# Designing a minibinder for a Corynebacterium glutathione S-transferase

A surface that mixes nonpolar and charged side chains poses a chemical dilemma. Covering the nonpolar groups shelters them from water, which is favorable, but covering a charge is costly unless it finds a polar partner. The site considered here, on a glutathione S-transferase from Corynebacterium, is such a surface, with prolines, valines and tryptophans lying among arginines and acidic residues. Every structure and every shift in binding described here is a computational prediction, unchecked by experiment.

Target sequence: MTIYHIARVPDWTDAQREGEYRVSTSGMSLDEVGYIHASTAAQVVPTAERFYQDETVPLCVLAIDESAVQHSGTEIREESGDDGQWYPHIYGPLDPEWVITVHPGEFGTDGRFVW

Starting binder sequence: REEFRFENEDERELIEMLAFMTRLYRYYRERAKARGMSEEEVNERALRNFLAMLLYFYQRRYRRKRKKR

Computed backbone of the complex, before any changes:
Amino acid sequence: MTIYHIARVPDWTDAQREGEYRVSTSGMSLDEVGYIHASTAAQVVPTAERFYQDETVPLCVLAIDESAVQHSGTEIREESGDDGQWYPHIYGPLDPEWVITVHPGEFGTDGRFVW
Amino acid sequence: REEFRFENEDERELIEMLAFMTRLYRYYRERAKARGMSEEEVNERALRNFLAMLLYFYQRRYRRKRKKR
Repeated sequence: MTIYHIARVPDWTDAQREGEYRVSTSGMSLDEVGYIHASTAAQVVPTAERFYQDETVPLCVLAIDESAVQHSGTEIREESGDDGQWYPHIYGPLDPEWVITVHPGEFGTDGRFVW
Repeated sequence: REEFRFENEDERELIEMLAFMTRLYRYYRERAKARGMSEEEVNERALRNFLAMLLYFYQRRYRRKRKKR
């Protein structure tokens, strides 16, 4: 199964260099939040449009192998967000090797997110 | 006289991020053309994103130097 995380490109390239990714929604850290926020494929666009409209650095979408995360012993919990929807939360740092594909993501002039 | 290649972590970081951005936008361009987006729109977005990354590196480098003081 695949879950998705919206990342700032600089944070992702830092993680590839350092060997782990520790950023949650909108630049908040794993240590501050306690988990890395993720989403289903259907939740990516609404999440980006809600929280990333004003982001000044380029974005990408990380396609994450849920089974690889769980096989490592890292817990994934399905938890409710402020909008009443349930989101997968990764309770620990993300290993870049768990990322299957990196999709570019951007906002068009109409404010709609495309990935 | 190749002092900038291996003595500057900021330069290495910038080069690596620009290389990644280039690969990402080549991929995006192929997807956008398949969706019927105009070439002009795709090129403008790619350039805007490259400029945003350069500005980010300028601001990040400036802040790091301030913190050293």

The 69-residue binder meets the target with two helices. Helix 1 runs from the target's Arg17 and Thr13 past Val9 to Pro104 and Trp115, while helix 2 returns past the target's Glu106, Pro58, Pro10 and Asp14. Each candidate is made from the reference, meaning the best design so far, and is compared with it. All mutations are in the binder.

## Candidate 1: Tyr27→Leu

Problem: Tyr27, on helix 1, rests against the target's Pro104. What happens when a smaller, aliphatic side chain takes its place?

Solution: The mutation is predicted to strengthen binding and enters the reference. Leu27 keeps the Pro104 contact, while the binder's Arg31 gains a hydrogen bond to the target's His103 and also touches Pro104. Leucine may cover the proline while leaving its neighbor more room.

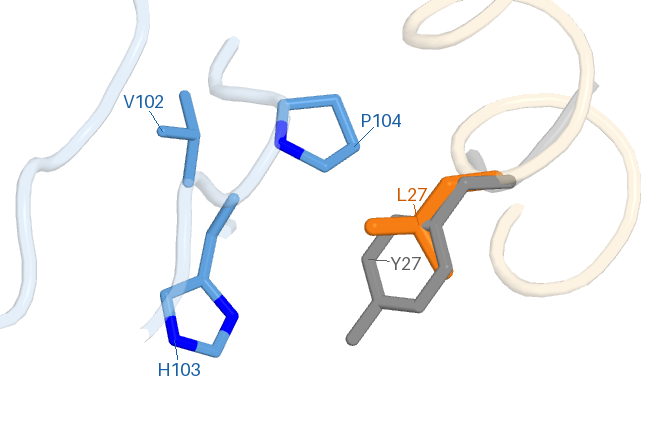
Tyr27→Leu, with the old side chain in gray, the new one in orange and the target's Val102, His103 and Pro104 in blue. The close-ups each come from a single predicted structure, whose polar contacts are dashed; only those that persist from model to model count as bonds in the text.

## Candidate 2: Glu13→Arg + Leu24→Arg + Tyr28→Gln

Problem: On helix 1, Glu13 forms a salt bridge with the target's Arg17, Leu24 touches its Pro104, and Tyr28 touches Pro104 and hydrogen-bonds to Glu106. How does changing all three affect binding?

Solution: Binding is predicted to weaken greatly, and the reference stands. The binder can no longer be placed reliably on the target. Repulsion from Arg17, a charge in a nonpolar patch and the loss of the tyrosine contacts are all plausible causes, but they cannot be separated here.

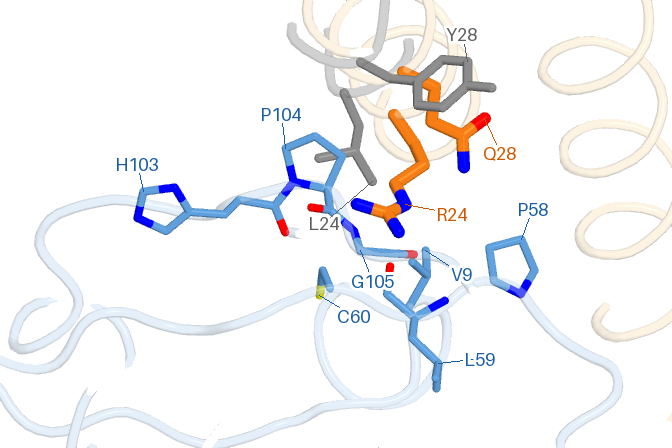
Leu24→Arg + Tyr28→Gln, overlaid on the reference's pose, near the target's Val9, Pro58, Cys60 and Pro104.

## Candidate 3: Arg31→Phe

Problem: Arg31, on helix 1, hydrogen-bonds to the target's His103 and lies against His103 and Pro104. What does an aromatic ring do here?

Solution: It is predicted to weaken binding, so the candidate is set aside. No trustworthy bound arrangement emerges. Phenylalanine cannot supply arginine's hydrogen bond, and in this sequence it apparently gains too little in return.

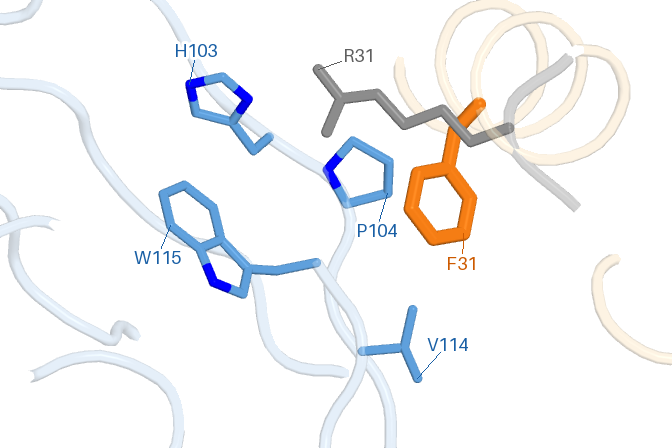
Arg31→Phe beside the target's His103, Pro104, Val114 and Trp115.

## Candidate 4: Leu24→Phe + Arg31→Phe + Lys65→Gln

Problem: Leu24 touches the target's Pro104, Arg31 engages its His103 and Pro104, and Lys65, on helix 2, has no lasting target contact. What do these mutations do together?

Solution: They are predicted to strengthen binding greatly, and all three are carried forward. Phe24 reaches the target's Val9, Cys60 and Pro104, while Phe31 lies against its Pro104, Glu106, Val114 and Trp115.

Since Arg31→Phe alone is unfavorable, its effect depends on its companions. Perhaps Phe24 seats the helix so that Phe31 can cover nonpolar surface, although no single mutation can be given the credit.

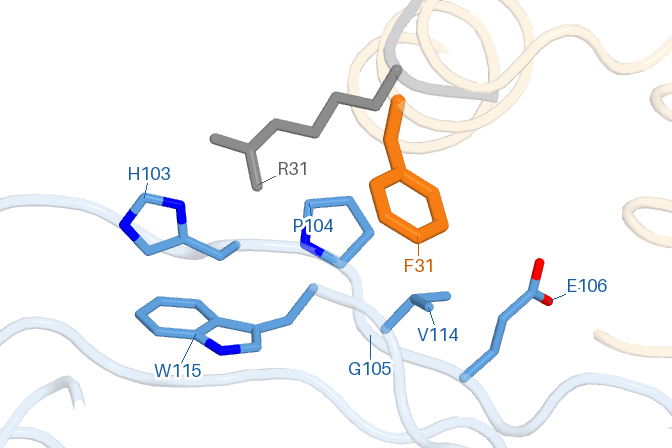
Arg31→Phe among the target's His103, Pro104, Glu106, Val114 and Trp115.

## Candidate 5: Arg60→Lys

Problem: Arg60, on helix 2, forms a salt bridge with the target's Asp14 and sits near its like-charged Arg17. Does the kind of positive group matter?

Solution: Predicted binding is essentially unchanged, and Arg60 stays. Lysine has the same partner and the same like-charged neighbor, suggesting that either positive group can do this job.

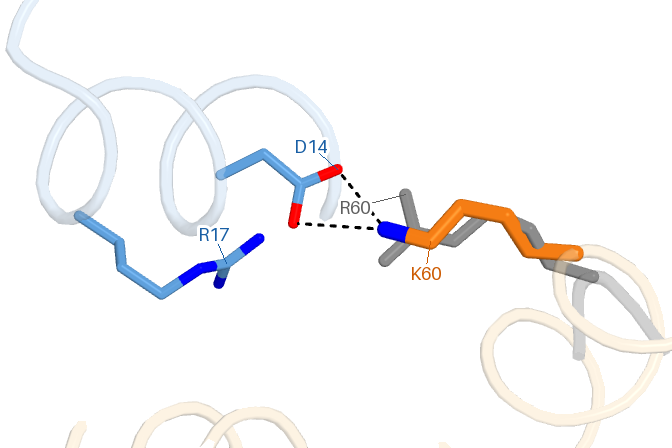
Arg60→Lys with the target's Asp14 and Arg17.

## Candidate 6: Asp10→Val

Problem: Asp10, on helix 1, makes no persistent contact with the target. What follows from making it valine?

Solution: The change is predicted to weaken binding and is dropped. Valine has no lasting partner either, so the contacts do not explain the result. Its branched side chain might disturb the start of the helix.

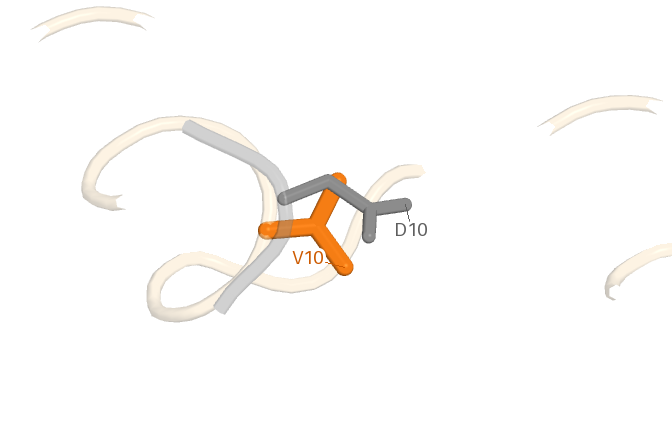
Asp10→Val, with no target residue near enough to be drawn.

## Candidate 7: Phe31→Leu

Problem: Phe31 contacts the target's Pro104, Glu106, Val114 and Trp115. How does another nonpolar side chain compare?

Solution: Leucine is predicted to weaken binding sharply, so Phe31 remains. Leu31 only grazes Pro104, and a new salt bridge from the binder's Arg35 to Glu106 does not compensate. Spanning this patch seems to take the length and flat face of the ring.

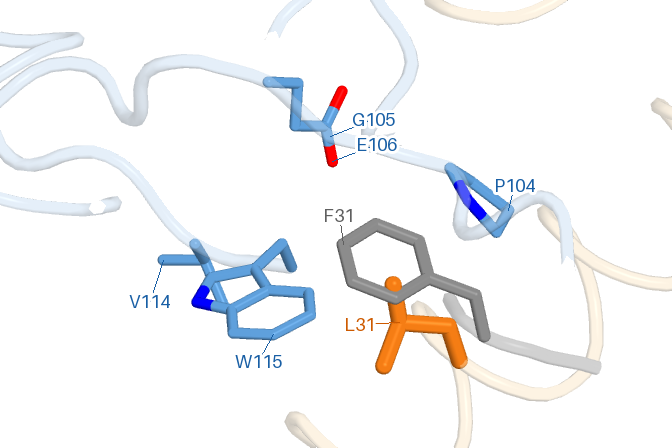
Phe31→Leu next to the target's Pro104, Glu106, Val114 and Trp115.

## Candidate 8: Tyr28→Ser

Problem: Tyr28 leans on the target's Glu106 and hydrogen-bonds to it. What if the hydroxyl sits on a much shorter side chain?

Solution: A large weakening of binding is predicted, and the reference keeps Tyr28. The binder's position becomes uncertain. Serine probably cannot carry its hydroxyl as far as Glu106, and it has no ring to lay against that side chain.

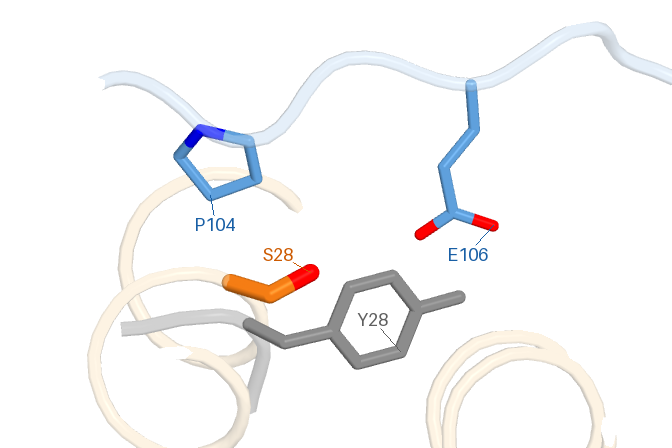
Tyr28→Ser with the target's Pro104 and Glu106.

## Candidate 9: Glu16→Met

Problem: Glu16, on helix 1, lies along the target's Arg17 and forms a salt bridge with it. What does an uncharged replacement do?

Solution: Binding is predicted to stay about level, and the reference is retained. Met16 still touches Arg17, and the binder's Arg12 now does too, bringing like charges close. Added packing may offset the poorer electrostatics, or this salt bridge may simply be worth little.

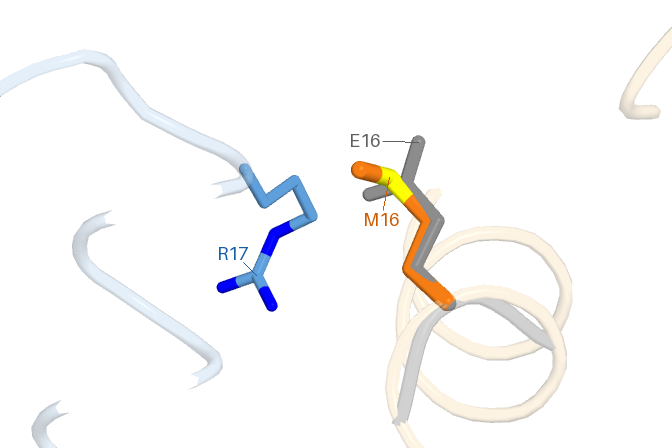
Glu16→Met beside the target's Arg17.

## Candidate 10: Glu16→Asp + Met53→Ala + Arg60→Lys

Problem: Glu16 and Arg60 pair with the target's Arg17 and Asp14, respectively, and Met53, on helix 2, covers its Val9, Pro10 and Pro58. What comes of making all three smaller?

Solution: Little net change in binding is predicted, and none is adopted. Ala53 touches only Pro58, and Asp16 pairs with Arg17 while the binder's Glu13 loses its own bridge to that residue. The target's Asp11 gains a salt bridge from Lys60, which also holds Asp14, and a hydrogen bond from the binder's Tyr56. These gains could mask a cost of trimming Met53.

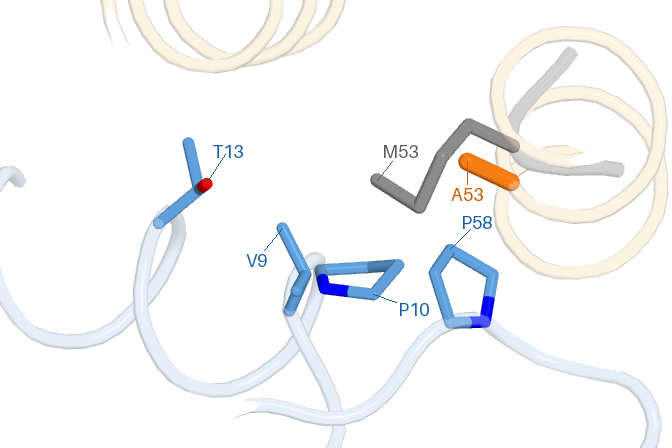
Met53→Ala near the target's Val9, Pro10, Thr13 and Pro58.

## Candidate 11: Tyr28→His

Problem: Tyr28 offers the target's Glu106 both packing and a hydrogen bond. How does a different polar ring fare?

Solution: Histidine is predicted to weaken binding greatly and is not kept. The complex has no well-defined geometry. Taken with the serine result, this suggests that hydrogen-bonding ability is insufficient without tyrosine's size and reach.

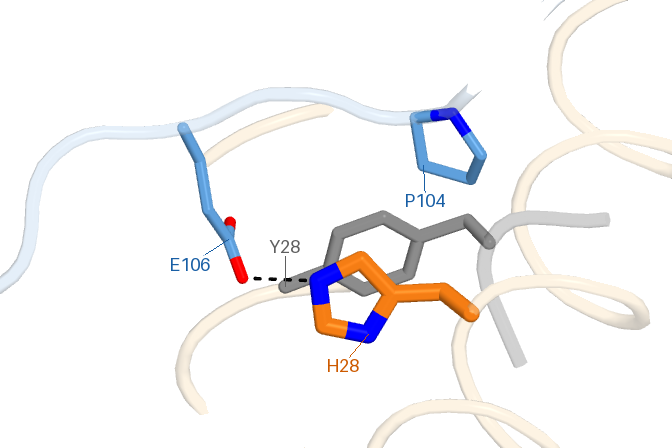
Tyr28→His alongside the target's Pro104 and Glu106.

## Candidate 12: Phe31→His

Problem: Phe31 stretches from the target's Pro104 and Glu106 to Val114 and Trp115. What is the effect of a smaller, more polar aromatic ring?

Solution: Binding is predicted to weaken, leaving the reference as it is. His31 retains only the Pro104 contact, although the binder's Arg35 again pairs with Glu106. The penalty is milder than with leucine, perhaps because a flat ring still covers the proline.

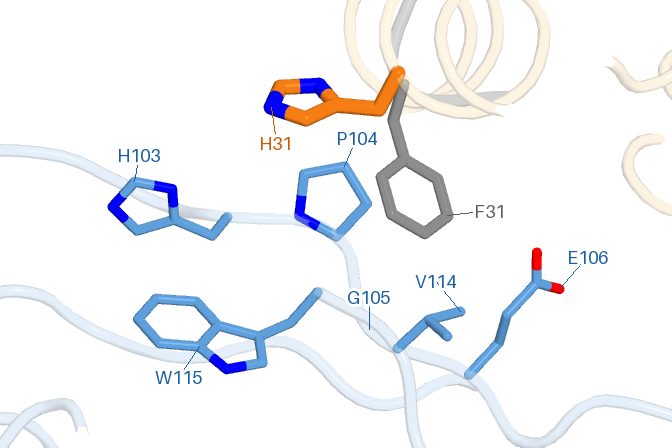
Phe31→His with the target's His103, Pro104, Glu106, Val114 and Trp115.

## Candidate 13: Arg23→Lys

Problem: Arg23, on helix 1, just brushes the target's Gln16. What does lysine change?

Solution: The swap makes no appreciable difference to predicted binding, so Arg23 stays. Lys23 has no stable contact with the target, which implies that the glancing touch contributes little.

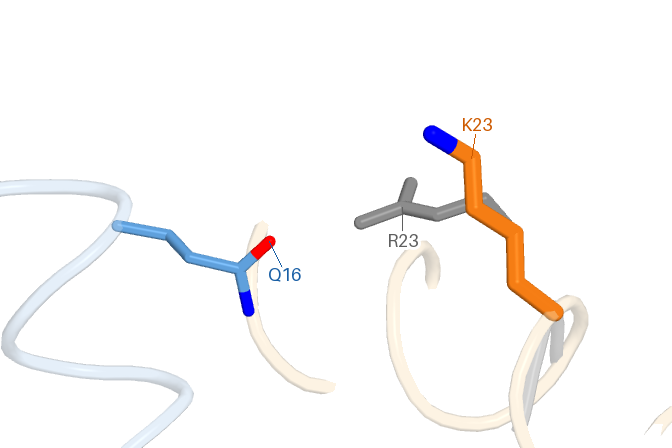
Arg23→Lys near the target's Gln16.

## Candidate 14: Tyr56→Asp

Problem: Tyr56, on helix 2, sits against the target's Pro10 and Val57. What happens when a small acid replaces the ring?

Solution: Aspartate is predicted to strengthen binding, and this candidate becomes the reference. Asp56 keeps both contacts. The binder's Arg60 now touches Pro10 and forms a salt bridge with the target's Asp11, while trading one like-charged target neighbor, Arg17, for another, Arg8. The benefit may be indirect, with the small negative side chain helping to position Arg60.

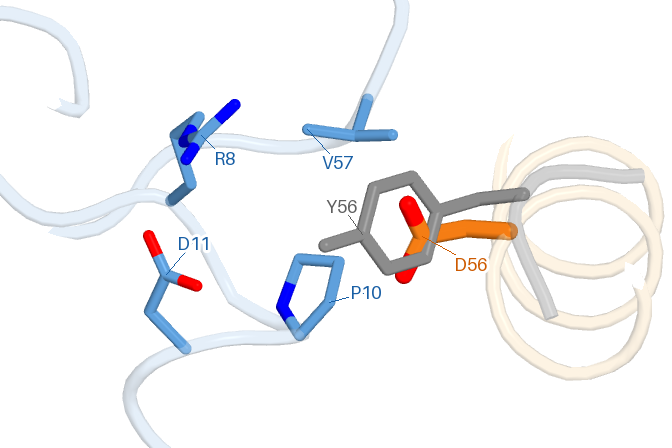
Tyr56→Asp among the target's Arg8, Pro10, Asp11 and Val57.

## Candidate 15: Glu13→Leu

Problem: Glu13 lies against the target's Arg17 and forms a salt bridge with it. How does a nonpolar residue of similar size behave?

Solution: The mutation is predicted to weaken binding and is discarded. Leu13 still touches Arg17 but cannot balance its charge, and the binder's positive Arg12 now lies close to it. A new salt bridge from the binder's Asp56 to the target's Arg8 apparently falls short of covering the loss.

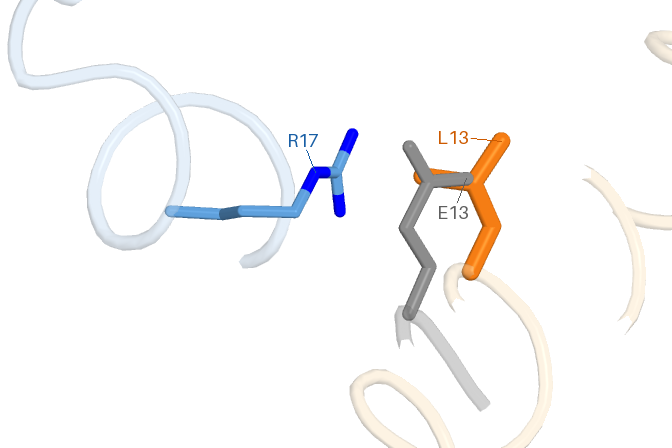
Glu13→Leu next to the target's Arg17.

## Candidate 16: Phe20→Leu

Problem: Phe20, on helix 1, contacts the target's Val9, Trp12, Thr13 and Gln16. What results from exchanging its ring for leucine?

Solution: Predicted binding holds roughly steady, and the reference keeps Phe20. Leu20 touches only Thr13 and Gln16, but the binder's Leu27 reaches the target's Val102, and its Glu16 forms a salt bridge with the target's Arg17. Small adjustments along the helix may make up for the ring.

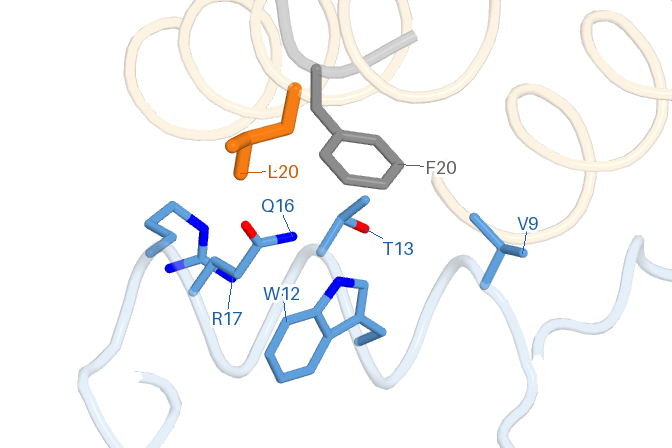
Phe20→Leu with the target's Val9, Trp12, Thr13, Gln16 and Arg17.

## Candidate 17: Met53→Leu

Problem: Met53 lies across the target's Val9, Pro10 and Pro58. How does a branched side chain of similar volume compare?

Solution: Leucine is predicted to weaken binding severely, so Met53 stays. Leu53 touches the same residues, and the binder's Phe20 loses contact with the target's Gln16, which hardly explains so large an effect. Because alanine is tolerated in candidate 10, albeit in a different sequence context, an awkward fit of the branch seems likelier than a simple need for bulk.

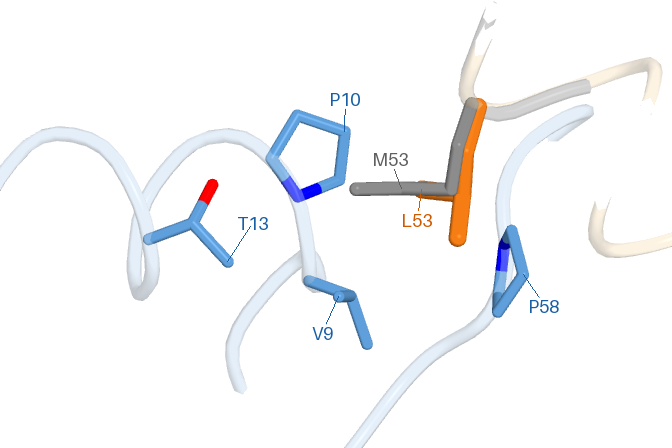
Met53→Leu beside the target's Val9, Pro10, Thr13 and Pro58.

## Candidate 18: Phe24→Met

Problem: Phe24 sits among the target's Val9, Cys60 and Pro104. What does a flexible nonpolar chain do there?

Solution: Binding is predicted to weaken greatly, and Phe24 is retained. The binder no longer settles into a dependable position. The rigid ring probably fills this space in a way that methionine cannot, consistent with its proposed role in seating helix 1.

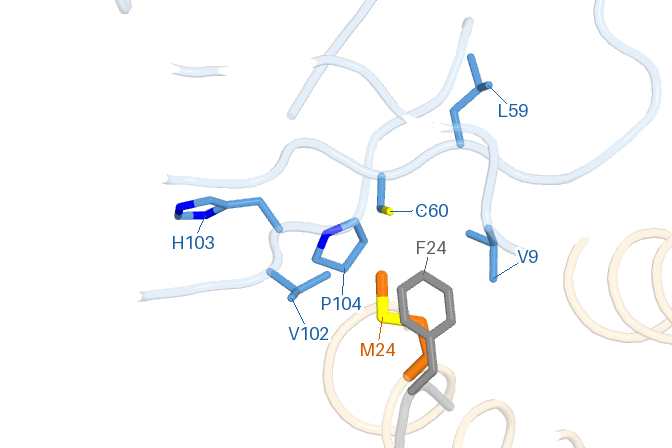
Phe24→Met near the target's Val9, Cys60, Val102 and Pro104.

## Candidate 19: Phe31→Asn

Problem: Phe31 covers the target's Pro104, Glu106, Val114 and Trp115. What happens with a small amide instead?

Solution: Asparagine is predicted to weaken binding by a wide margin and is not adopted. Asn31 scarcely reaches Pro104, though the binder's Tyr28 gains contact with it. A short polar group likely leaves most of this patch uncovered.

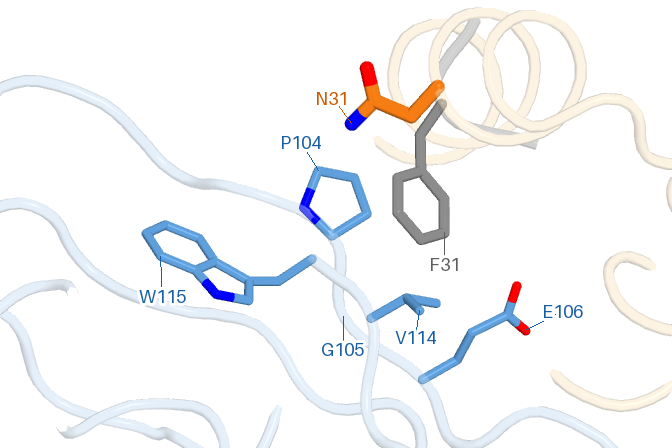
Phe31→Asn with the target's Pro104, Glu106, Val114 and Trp115.

## The resulting design: Leu24→Phe + Tyr27→Leu + Arg31→Phe + Tyr56→Asp + Lys65→Gln

Candidate 14 is the best design overall. Together, its mutations are predicted to strengthen binding greatly over the starting binder, and its interface is modelled with confidence.

Final binder sequence: REEFRFENEDERELIEMLAFMTRFYRLYREFAKARGMSEEEVNERALRNFLAMLLDFYQRRYRRQRKKR

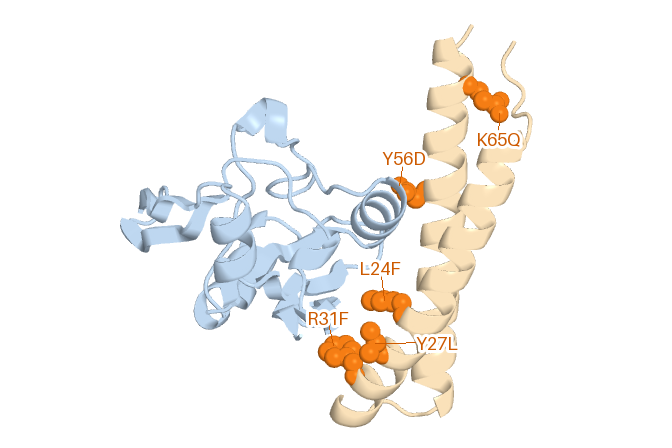
The whole final complex, with the target in pale blue, the binder in pale orange and the side chains that differ from the start as orange spheres.

## What this target wants from a binder

Above all, the predictions favor a row of aromatic side chains on helix 1, around the target's Pro104 and Glu106. The binder's Phe24 fits among the target's Val9, Cys60 and Pro104, its Tyr28 hydrogen-bonds to Glu106, and its Phe31 extends to Val114 and Trp115. Every smaller or more polar replacement tried for these rings is disfavored, and Phe31 appears to pay off only alongside Phe24. At neighboring position 27, leucine is preferred to tyrosine.

On helix 2, the predictions favor unbranched methionine at position 53, over the target's Val9, Pro10 and Pro58. They also favor aspartate at 56, with the binder's Arg60 facing the target's Asp11 and Asp14. Near the start of helix 1, glutamate at 13 is preferred as a partner for the target's Arg17.

Binder positions 16, 20, 23 and 60 tolerate the substitutions tried, and Gln65 has no demonstrated role of its own. The changes to avoid are shrinking the rings at 24, 28 and 31, placing leucine at 13 or 53, and placing valine at 10, even though that position makes no lasting contact with the target.